Target, a STAS domain-containing protein from Sphingomonadales: MADRLLVAPSTLTVRTVFTFANQILADIADSPSLELDLTECEELDLAALQVISAARSHAFDVGKTLTLSQPAQGALRSVLDRAGFTSDLSPADVDFWFHGEYPQ

Starting binder, a nanobody: QVQLVESGGGLVQAGGSLRLSCAASGFTFSVLHSGWYRQAPGKEREFVAAIQHKDGDTYYADSVKGRFTISRDNAKNTVYLQMNSLKPEDTAVYYCAVLVTSPNSRNGLMVYWGQGTQVTVSS

The predicted pose of the binder on its target:
Amino acid sequence: MADRLLVAPSTLTVRTVFTFANQILADIADSPSLELDLTECEELDLAALQVISAARSHAFDVGKTLTLSQPAQGALRSVLDRAGFTSDLSPADVDFWFHGEYPQ
Amino acid sequence: QVQLVESGGGLVQAGGSLRLSCAASGFTFSVLHSGWYRQAPGKEREFVAAIQHKDGDTYYADSVKGRFTISRDNAKNTVYLQMNSLKPEDTAVYYCAVLVTSPNSRNGLMVYWGQGTQVTVSS
């Protein structure tokens, strides 16, 4: 259960990732937990995955929780697969990206 | 500590050109993306251009496509914004930004902003 919800824009690419990263940093600073809602994202690229992964590590480092509102699917799942994020998943990675249920 | 210093702003006539520079210094070297944003008086900061460091892909706001070109010089740790065919509506403070990440760092996400450089385009 997250104290704060951040809804990502429909395009989460290098064009928007700086603004999104700032929003994540501000929300993490302001709350014990943050949920990212990527369900409206129609376009994501590697930059988006890198920011989300870095945010995951940042939240862990500052003792806070970062989660996704839904398990990765659609555009997010497709980019994760193409970028190689799904080739060697740890249990923690499966929990973070897929809510514990990697479909394969 | 990464520090960003913008330069190259100034006063220019409509139709003119300026080249902005953003020199990065510090000990962080995993720059993932670099970008330029601008803010006119009384308006929200808006995206102008970005470059993805790894593959060199570039992105532009619709309002500047065909007129502005972002580029980088890895040897100088510097990002440039070439602004051609300038219009009065391009008047703003221009900020550079870098997104820094390291997969093995305790601080895996950091965004650094410059202090801004004024661009004024007169008609």

The site is a largely helical face of the target, with hydrophobic V17, F18, A21, L25, V51, A54 and A55 flanked by loop residues T13 to R15 and by S57, H58 and D61. The starting binder covers target F18 with H33, Y37, A97 and L99, and reaches target L25 with L109. Numbering is sequential along each chain, not by an antibody scheme. Every structure and binding outcome here is computed, not measured.

Trial 1. Do the binder swaps H33F, G35K, Q52R and S105P gain or lose affinity against the starting design? H33 rests on target V14, F18 and A47, while the others only graze the target.

Result: They are predicted to lose affinity, and the model finds no reliable pose. Larger side chains at 33 and 35 may crowd target F18.

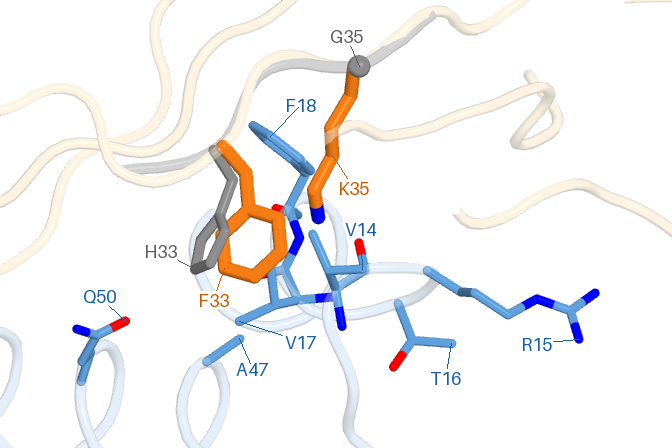
H33F and G35K overlaid on the earlier pose near target V14, F18 and A47, with old side chains gray, new ones orange and target residues blue. In every panel, a dashed line is a polar contact in that particular model; the text follows the consensus of the predictions, so the two can differ.

Trial 2. Is the binder improved by G35R, Q52F, Y59R and L109Y? G35 and Q52 make glancing contacts, Y59 touches target V14, and L109 lies against target A21, L25, A54 and A55.

Result: It appears not; predicted binding worsens, and the pose is uncertain. Every swap adds bulk or charge beside mostly hydrophobic surface, so any could be responsible.

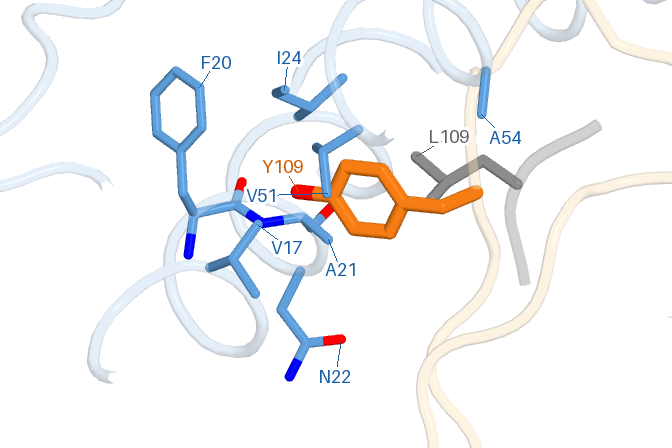
L109Y overlaid on the earlier pose near target A21, V51 and A54.

Trial 3. How do H33W, L99Y and L109Y alter the interaction? H33 and L99 both touch target F18, and L109 covers the patch around target L25.

Result: The predicted interaction is diminished, with no dependable placement. These larger rings may not fit where smaller side chains already meet the target.

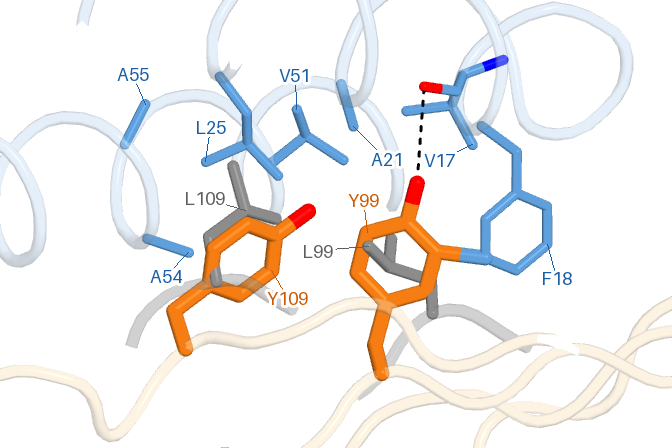
L109Y and L99Y near target F18, A21, L25 and A54.

Trial 4. Is the variant with L99F, S105N and G108D affinity-enhancing, affinity-reducing or neutral? L99 touches target F18, while S105 and G108 brush target D61.

Result: Affinity-reducing, by prediction, and no clear pose emerges. The ring at 99 may be too large, or the new aspartate may repel target D61.

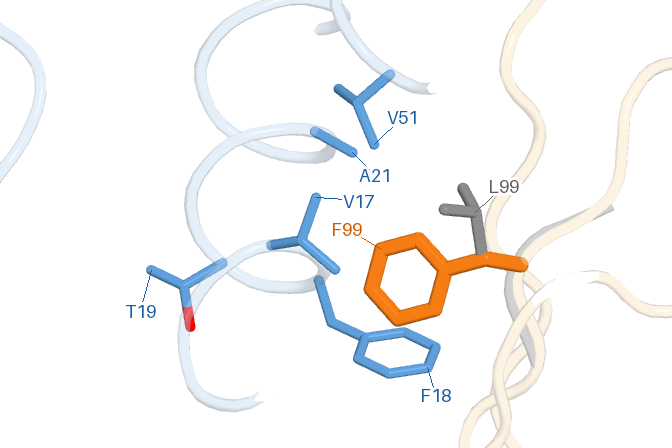
L99F overlaid on the earlier pose near target V17, F18 and A21.

Trial 5. Do T28G, H33A, T101F and V111L help, hurt or change nothing? T28 and T101 make no lasting contact, H33 meets target V14, F18 and A47, and V111 touches target A21.

Result: They help greatly in the prediction, and this variant becomes the current lead. A33 keeps only target F18, F101 lies on target A54 and S57, L111 meets target F18 and N22, and G28 stays clear. Binder Q52 settles on target L46 and A47 and binder K54 on L46, although Y37 loses its hydrogen bond to the target R15 backbone. A smaller residue at 33 may let the binder seat closer while the new ring adds buried surface, but neither is tested alone.

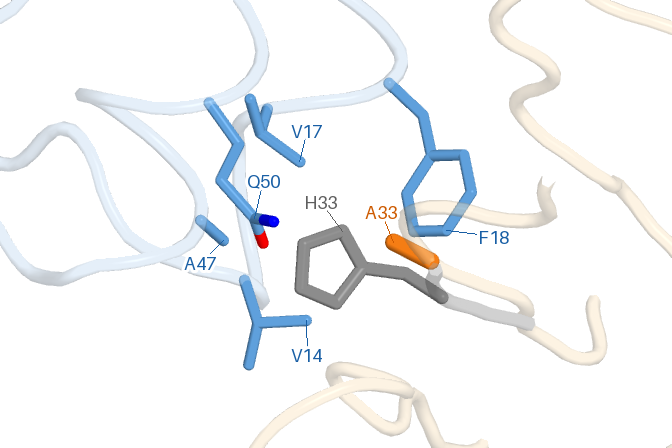
H33A near target V14, F18 and A47.

Trial 6. How does the variant with F101Y and R106E stack up against the current lead? F101 covers target A54 and S57, while R106 touches target V62 and hydrogen-bonds to the backbone of target D61.

Result: Far behind it in predicted binding, without a trustworthy pose. The added hydroxyl may be awkward to bury, and glutamate brings negative charge toward target D61.

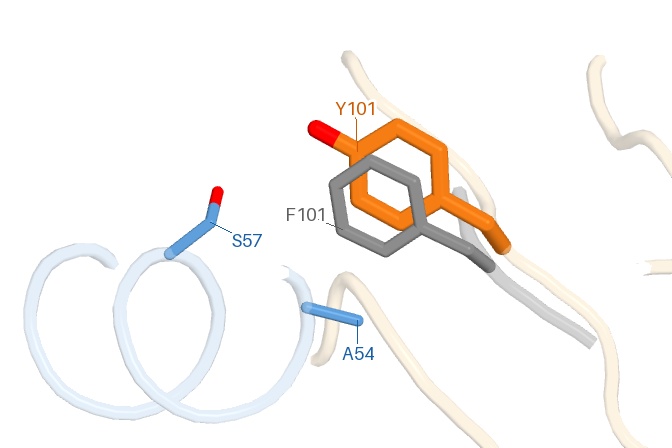
F101Y overlaid on the earlier pose beside target A54 and S57.

Trial 7. Is affinity gained or lost with F101M and L109Y? F101 sits on target A54 and S57. L109 contacts target L25, A54, A55 and H58, and its backbone hydrogen-bonds to H58.

Result: A large loss is predicted, and the binder has no settled position. Every variant with Y109 so far shares that problem, suggesting a space too tight for tyrosine, though flexible methionine may also be a poor substitute for the ring at 101.

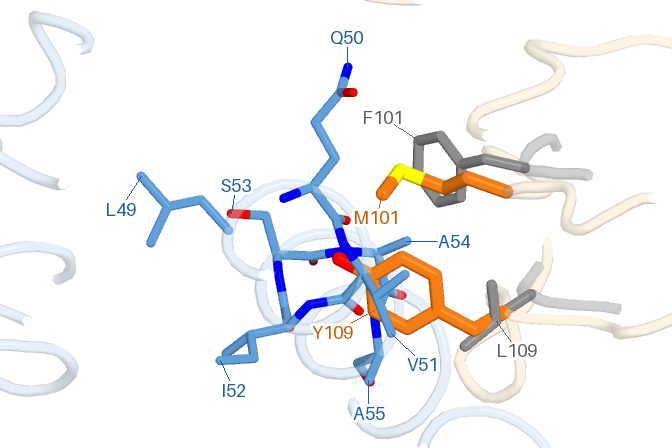
L109Y and F101M overlaid on the earlier pose near target V51, A54 and A55.

Trial 8. Do Q52D, H53S and S105R improve the binder? Q52 lies against target L46 and A47 and hydrogen-bonds to target Q50. H53 has no stable contact, and the S105 backbone bonds to target D61.

Result: It appears not; modelled binding worsens sharply. D52 and R105 only skim the target, and both hydrogen bonds disappear. Aspartate is probably too short to replace glutamine, and its charge suits the hydrophobic neighbours poorly.

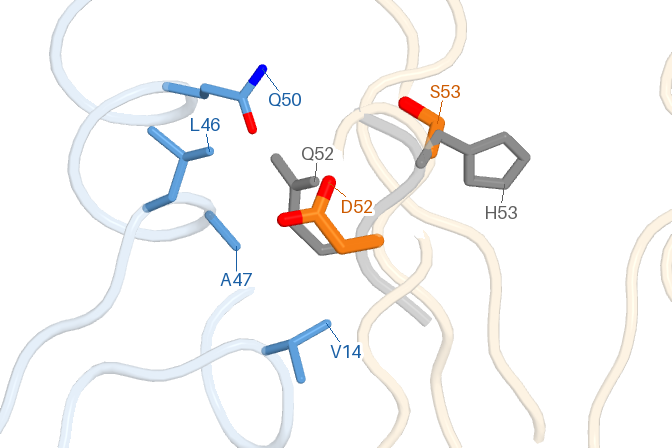
Q52D and H53S near target L46, A47 and Q50.

Trial 9. What do S34T and N104E do to the interaction? S34 grazes target F18, and N104 grazes target D61.

Result: The computed interaction is greatly diminished. T34 still only grazes F18, E104 loses contact, and the backbone bond from binder S105 to target D61 goes. Repulsion between E104 and D61 may displace the loop.

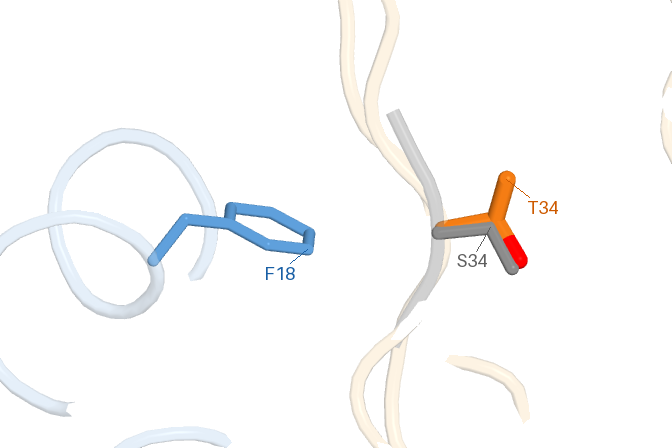
S34T beside target F18.

Trial 10. Would you class the variant with D55G, F101L and G108R as affinity-enhancing, affinity-reducing or neutral? Binder D55 touches target L46, F101 covers target A54 and S57, and the G108 backbone bonds to target H58.

Result: Strongly affinity-reducing, as modelled. R108 leans on target H58 and forms a salt bridge with target D61, but G55 loses contact and L101 keeps only target A54. Binder S105 also loses its bond to D61, and L109 its packing against H58. The salt bridge apparently cannot offset these losses.

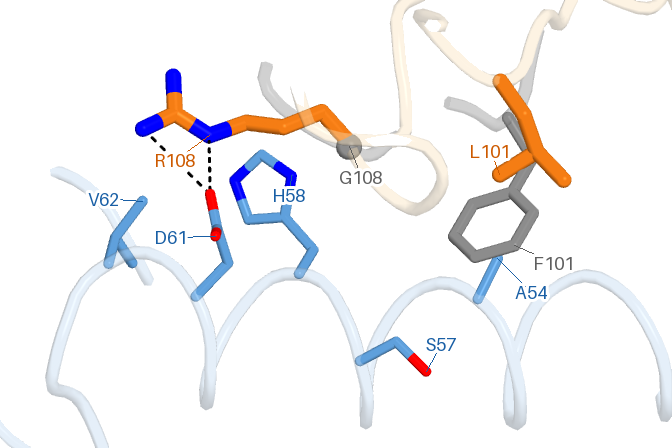
G108R and F101L near target A54, S57, H58 and D61.

Trial 11. How would you rate S30T, P103T and G108R: helpful, harmful or neutral? S30 and P103 have no regular target partner, and G108 bonds to target H58 through its backbone.

Result: Helpful, the prediction says, and all three pass into the current lead. R108 lies against target H58, while neither threonine engages the target. Arginine's long side chain may supply useful packing, despite the loss of backbone bonds from 108 and 105. Replacing proline could also relax the loop.

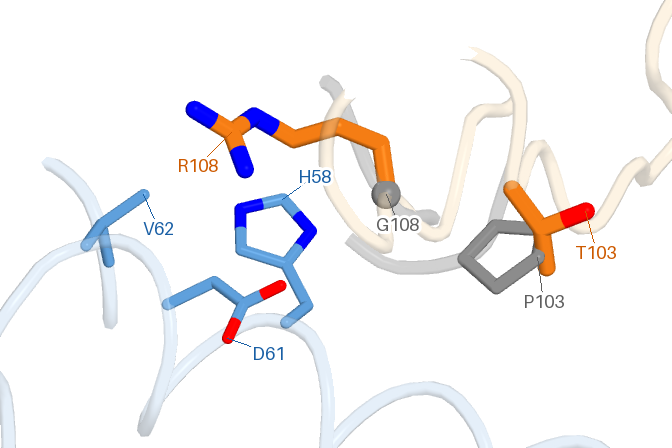
G108R and P103T near target H58, D61 and V62.

Trial 12. Where do T30I, Q52D, F101L and R106G leave the binder relative to the current lead? T30 has no partner, Q52 engages target L46, A47 and Q50, F101 covers target A54 and S57, and R106 bonds to the target D61 backbone.

Result: Behind it in predicted binding. D52 bonds to the target A47 backbone but gives up glutamine's contacts, L101 loses target S57, and G106 only brushes D61. Binder R108 gains target V62, while L32 leaves target Q50. Lost packing at 52 and 101 plausibly outweighs the gains.

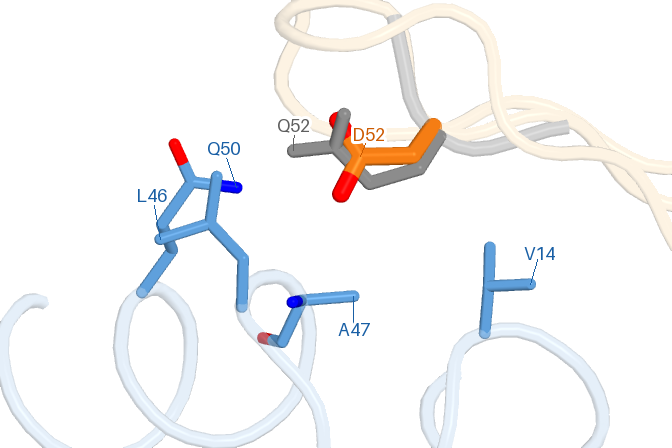
Q52D near target L46, A47 and Q50.

Trial 13. Does the variant with L109A, M110Y and L111F gain or lose affinity? L109 spans target L25, A54 and A55 and bonds to target H58. M110 skims target L25, and L111 touches target N22.

Result: It loses much of its predicted affinity, and the pose shifts. A109 keeps only target A54, F111 takes over the hydrophobic patch, and Y110 bonds to target D61. Binder A50 leaves target V14, and Q52 loses target A47 and Q50. Refilling the patch from 111 seems to pull CDR2 out of place.

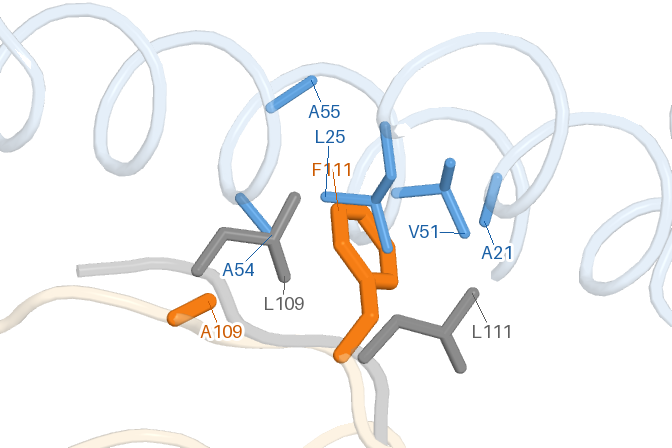
L109A and L111F near target L25, A54 and A55, with the old binder overlaid on the new pose.

Trial 14. Is binding improved by D57E, L109D and L111A? Binder D57 grazes target V14, L109 fills the patch by target L25, and L111 meets target N22.

Result: It appears not; computed binding is much worse, and the binder moves. E57 loses contact, D109 turns to target N22, and A111 touches target F18 and bonds to N22. Binder M110 moves onto target A21 and L25 and Y37 regains its bond to target R15, but A33, Q52 and Y59 lose contacts. The hydrophobic patch probably rejects a charged residue.

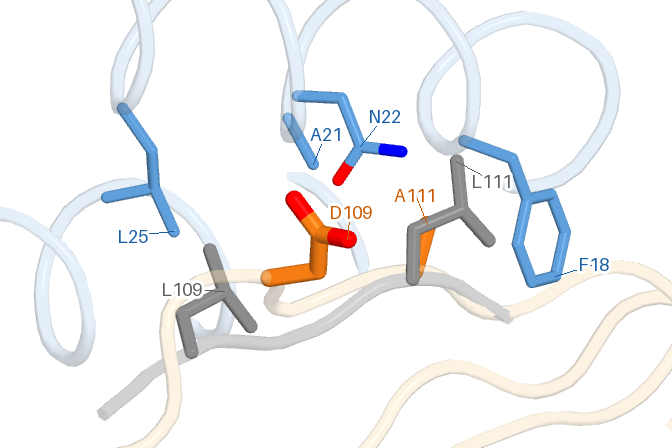
L109D and L111A near target F18, N22 and L25, with the old binder overlaid on the new pose.

Trial 15. How is the interaction altered by F101L and R108H? F101 lies across target A54 and S57, and R108 against target H58.

Result: It is predicted to be greatly diminished. H108 still touches target H58, but L101 again misses target S57. Less coverage at 101 and a lost positive charge near target D61 may both contribute.

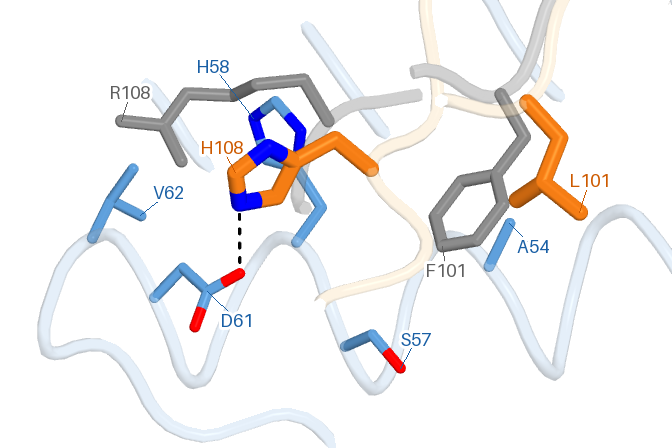
R108H and F101L near target A54, S57 and H58.

Trial 16. Is the combination A33E, D55L, Y59G and R108Y affinity-enhancing, affinity-reducing or neutral? A33 touches target F18, binder D55 target L46, Y59 target T13, V14 and R15, and R108 target H58.

Result: Affinity-reducing, according to the model. E33 reaches target V17, F18 and A47, L55 keeps target L46, and Y108 adds target V62. However, G59 hardly meets the target loop, and binder L32 leaves target Q50. Removing the tyrosine and placing a charge among hydrophobic residues are both likely costs.

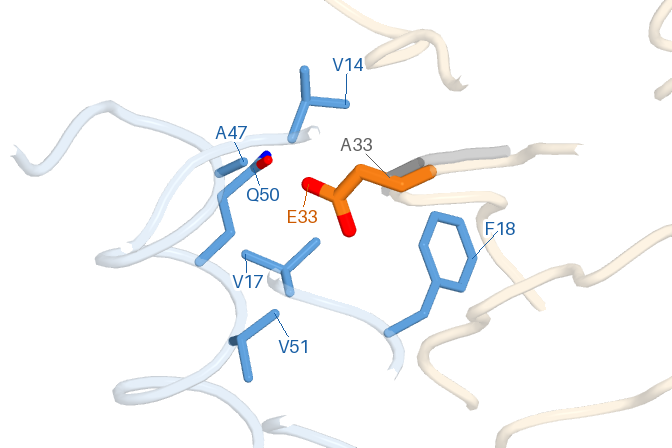
A33E near target V17, F18 and A47.

Trial 17. Do L99I and R106G help, hurt or make no difference? L99 contacts target V17, F18 and A21, and R106 bonds to the target D61 backbone.

Result: They are predicted to help, and both enter the current lead. I99 keeps leucine's contacts and adds target V51, while G106 only grazes D61. Isoleucine's earlier branch may fit this hollow better, though glycine could contribute by freeing the loop.

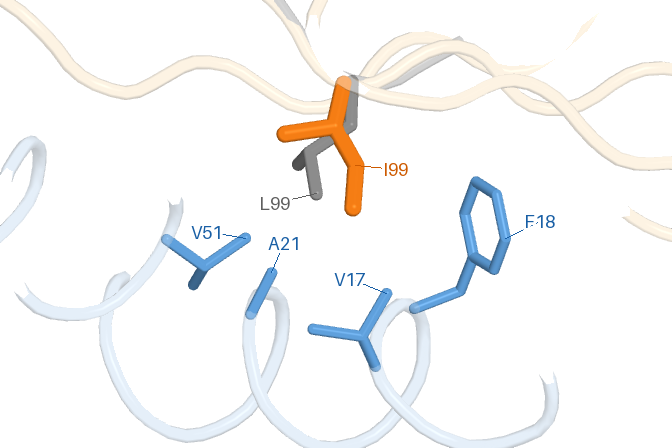
L99I among target V17, F18, A21 and V51.

Trial 18. How does the variant with K54R, I99L and F101L compare with the current lead? Binder K54 touches target L46, I99 meets target V17, F18, A21 and V51, and F101 covers target A54 and S57.

Result: It falls behind in predicted binding. R54 keeps target L46, but L99 loses target V51 and L101 only skims target A54. Binder R108 gains target V62, while N107 loses packing against target D61. Looser hydrophobic contact is the likely cause.

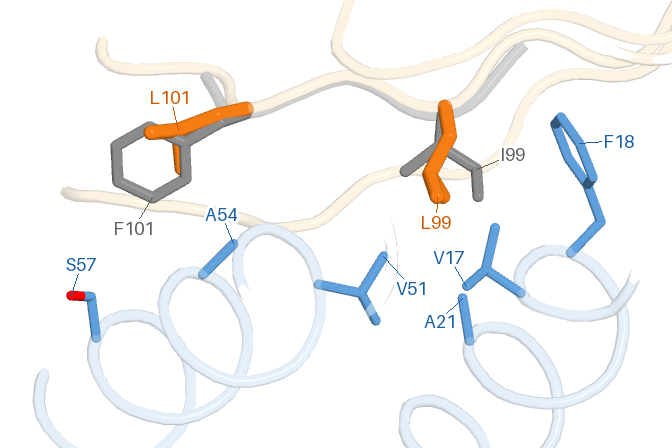
I99L and F101L near target F18, V51, A54 and S57.

Trial 19. Do K54A, I99L and F101L bring a gain or a loss in affinity? Binder K54 rests on target L46, I99 fills the hollow between target F18 and V51, and F101 spans target A54 and S57.

Result: A loss is predicted. The new alanine only brushes target L46, L99 misses target V51, and L101 misses target S57. Binder N107 and R108 change as in trial 18. Since binding falls with either arginine or alanine at 54, the shared leucines are the likelier cause.

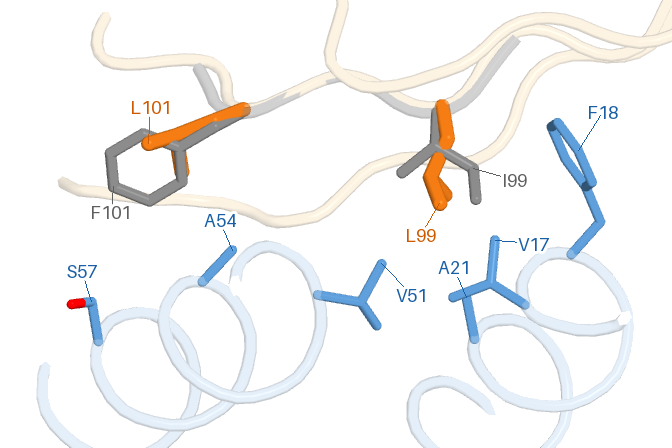
I99L and F101L beside target V17, V51, A54 and S57.

The best design overall comes from trial 17 and carries T28G, S30T, H33A, L99I, T101F, P103T, R106G, G108R and V111L. It is predicted to bind far better than the start, with a confidently modelled interface.

Final binder: QVQLVESGGGLVQAGGSLRLSCAASGFGFTVLASGWYRQAPGKEREFVAAIQHKDGDTYYADSVKGRFTISRDNAKNTVYLQMNSLKPEDTAVYYCAVIVFSTNSGNRLMLYWGQGTQVTVSS

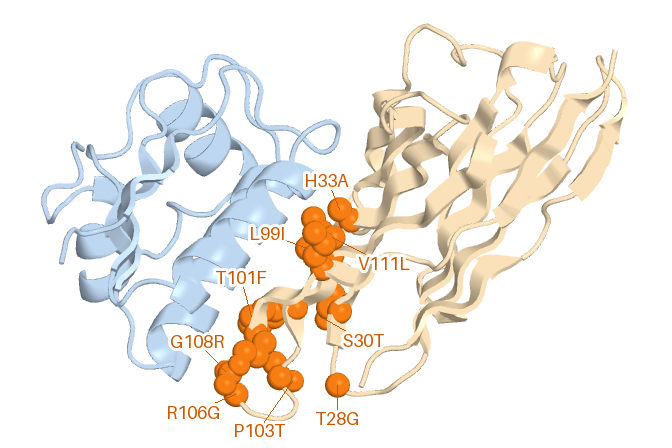
The whole final complex, with the target pale blue, the binder pale orange and side chains that differ from the start as orange spheres.

For this target, the predictions favor closely fitted hydrophobic side chains in CDR3, although swaps always came in groups and each preference is an inference. Isoleucine at 99 suits target V17, F18, A21 and V51, phenylalanine at 101 covers target A54 and S57, and leucine at 109 fills the patch by target L25 and A55. At the rim, binder R108 lies on target H58, N107 hydrogen-bonds to target D61, and L111 meets target N22. Elsewhere, the predictions favor a small residue at 33, glutamine at 52 to bond with target Q50, and tyrosine at 59 against target T13 to R15, with binder Y37 and A97 on target F18.

They disfavor large rings at 33, 99 and 109, replacing F101, shrinking or charging L109, and acidic side chains near target D61. An added salt bridge or hydrogen bond does not rescue predicted binding in these variants when the central packing is lost.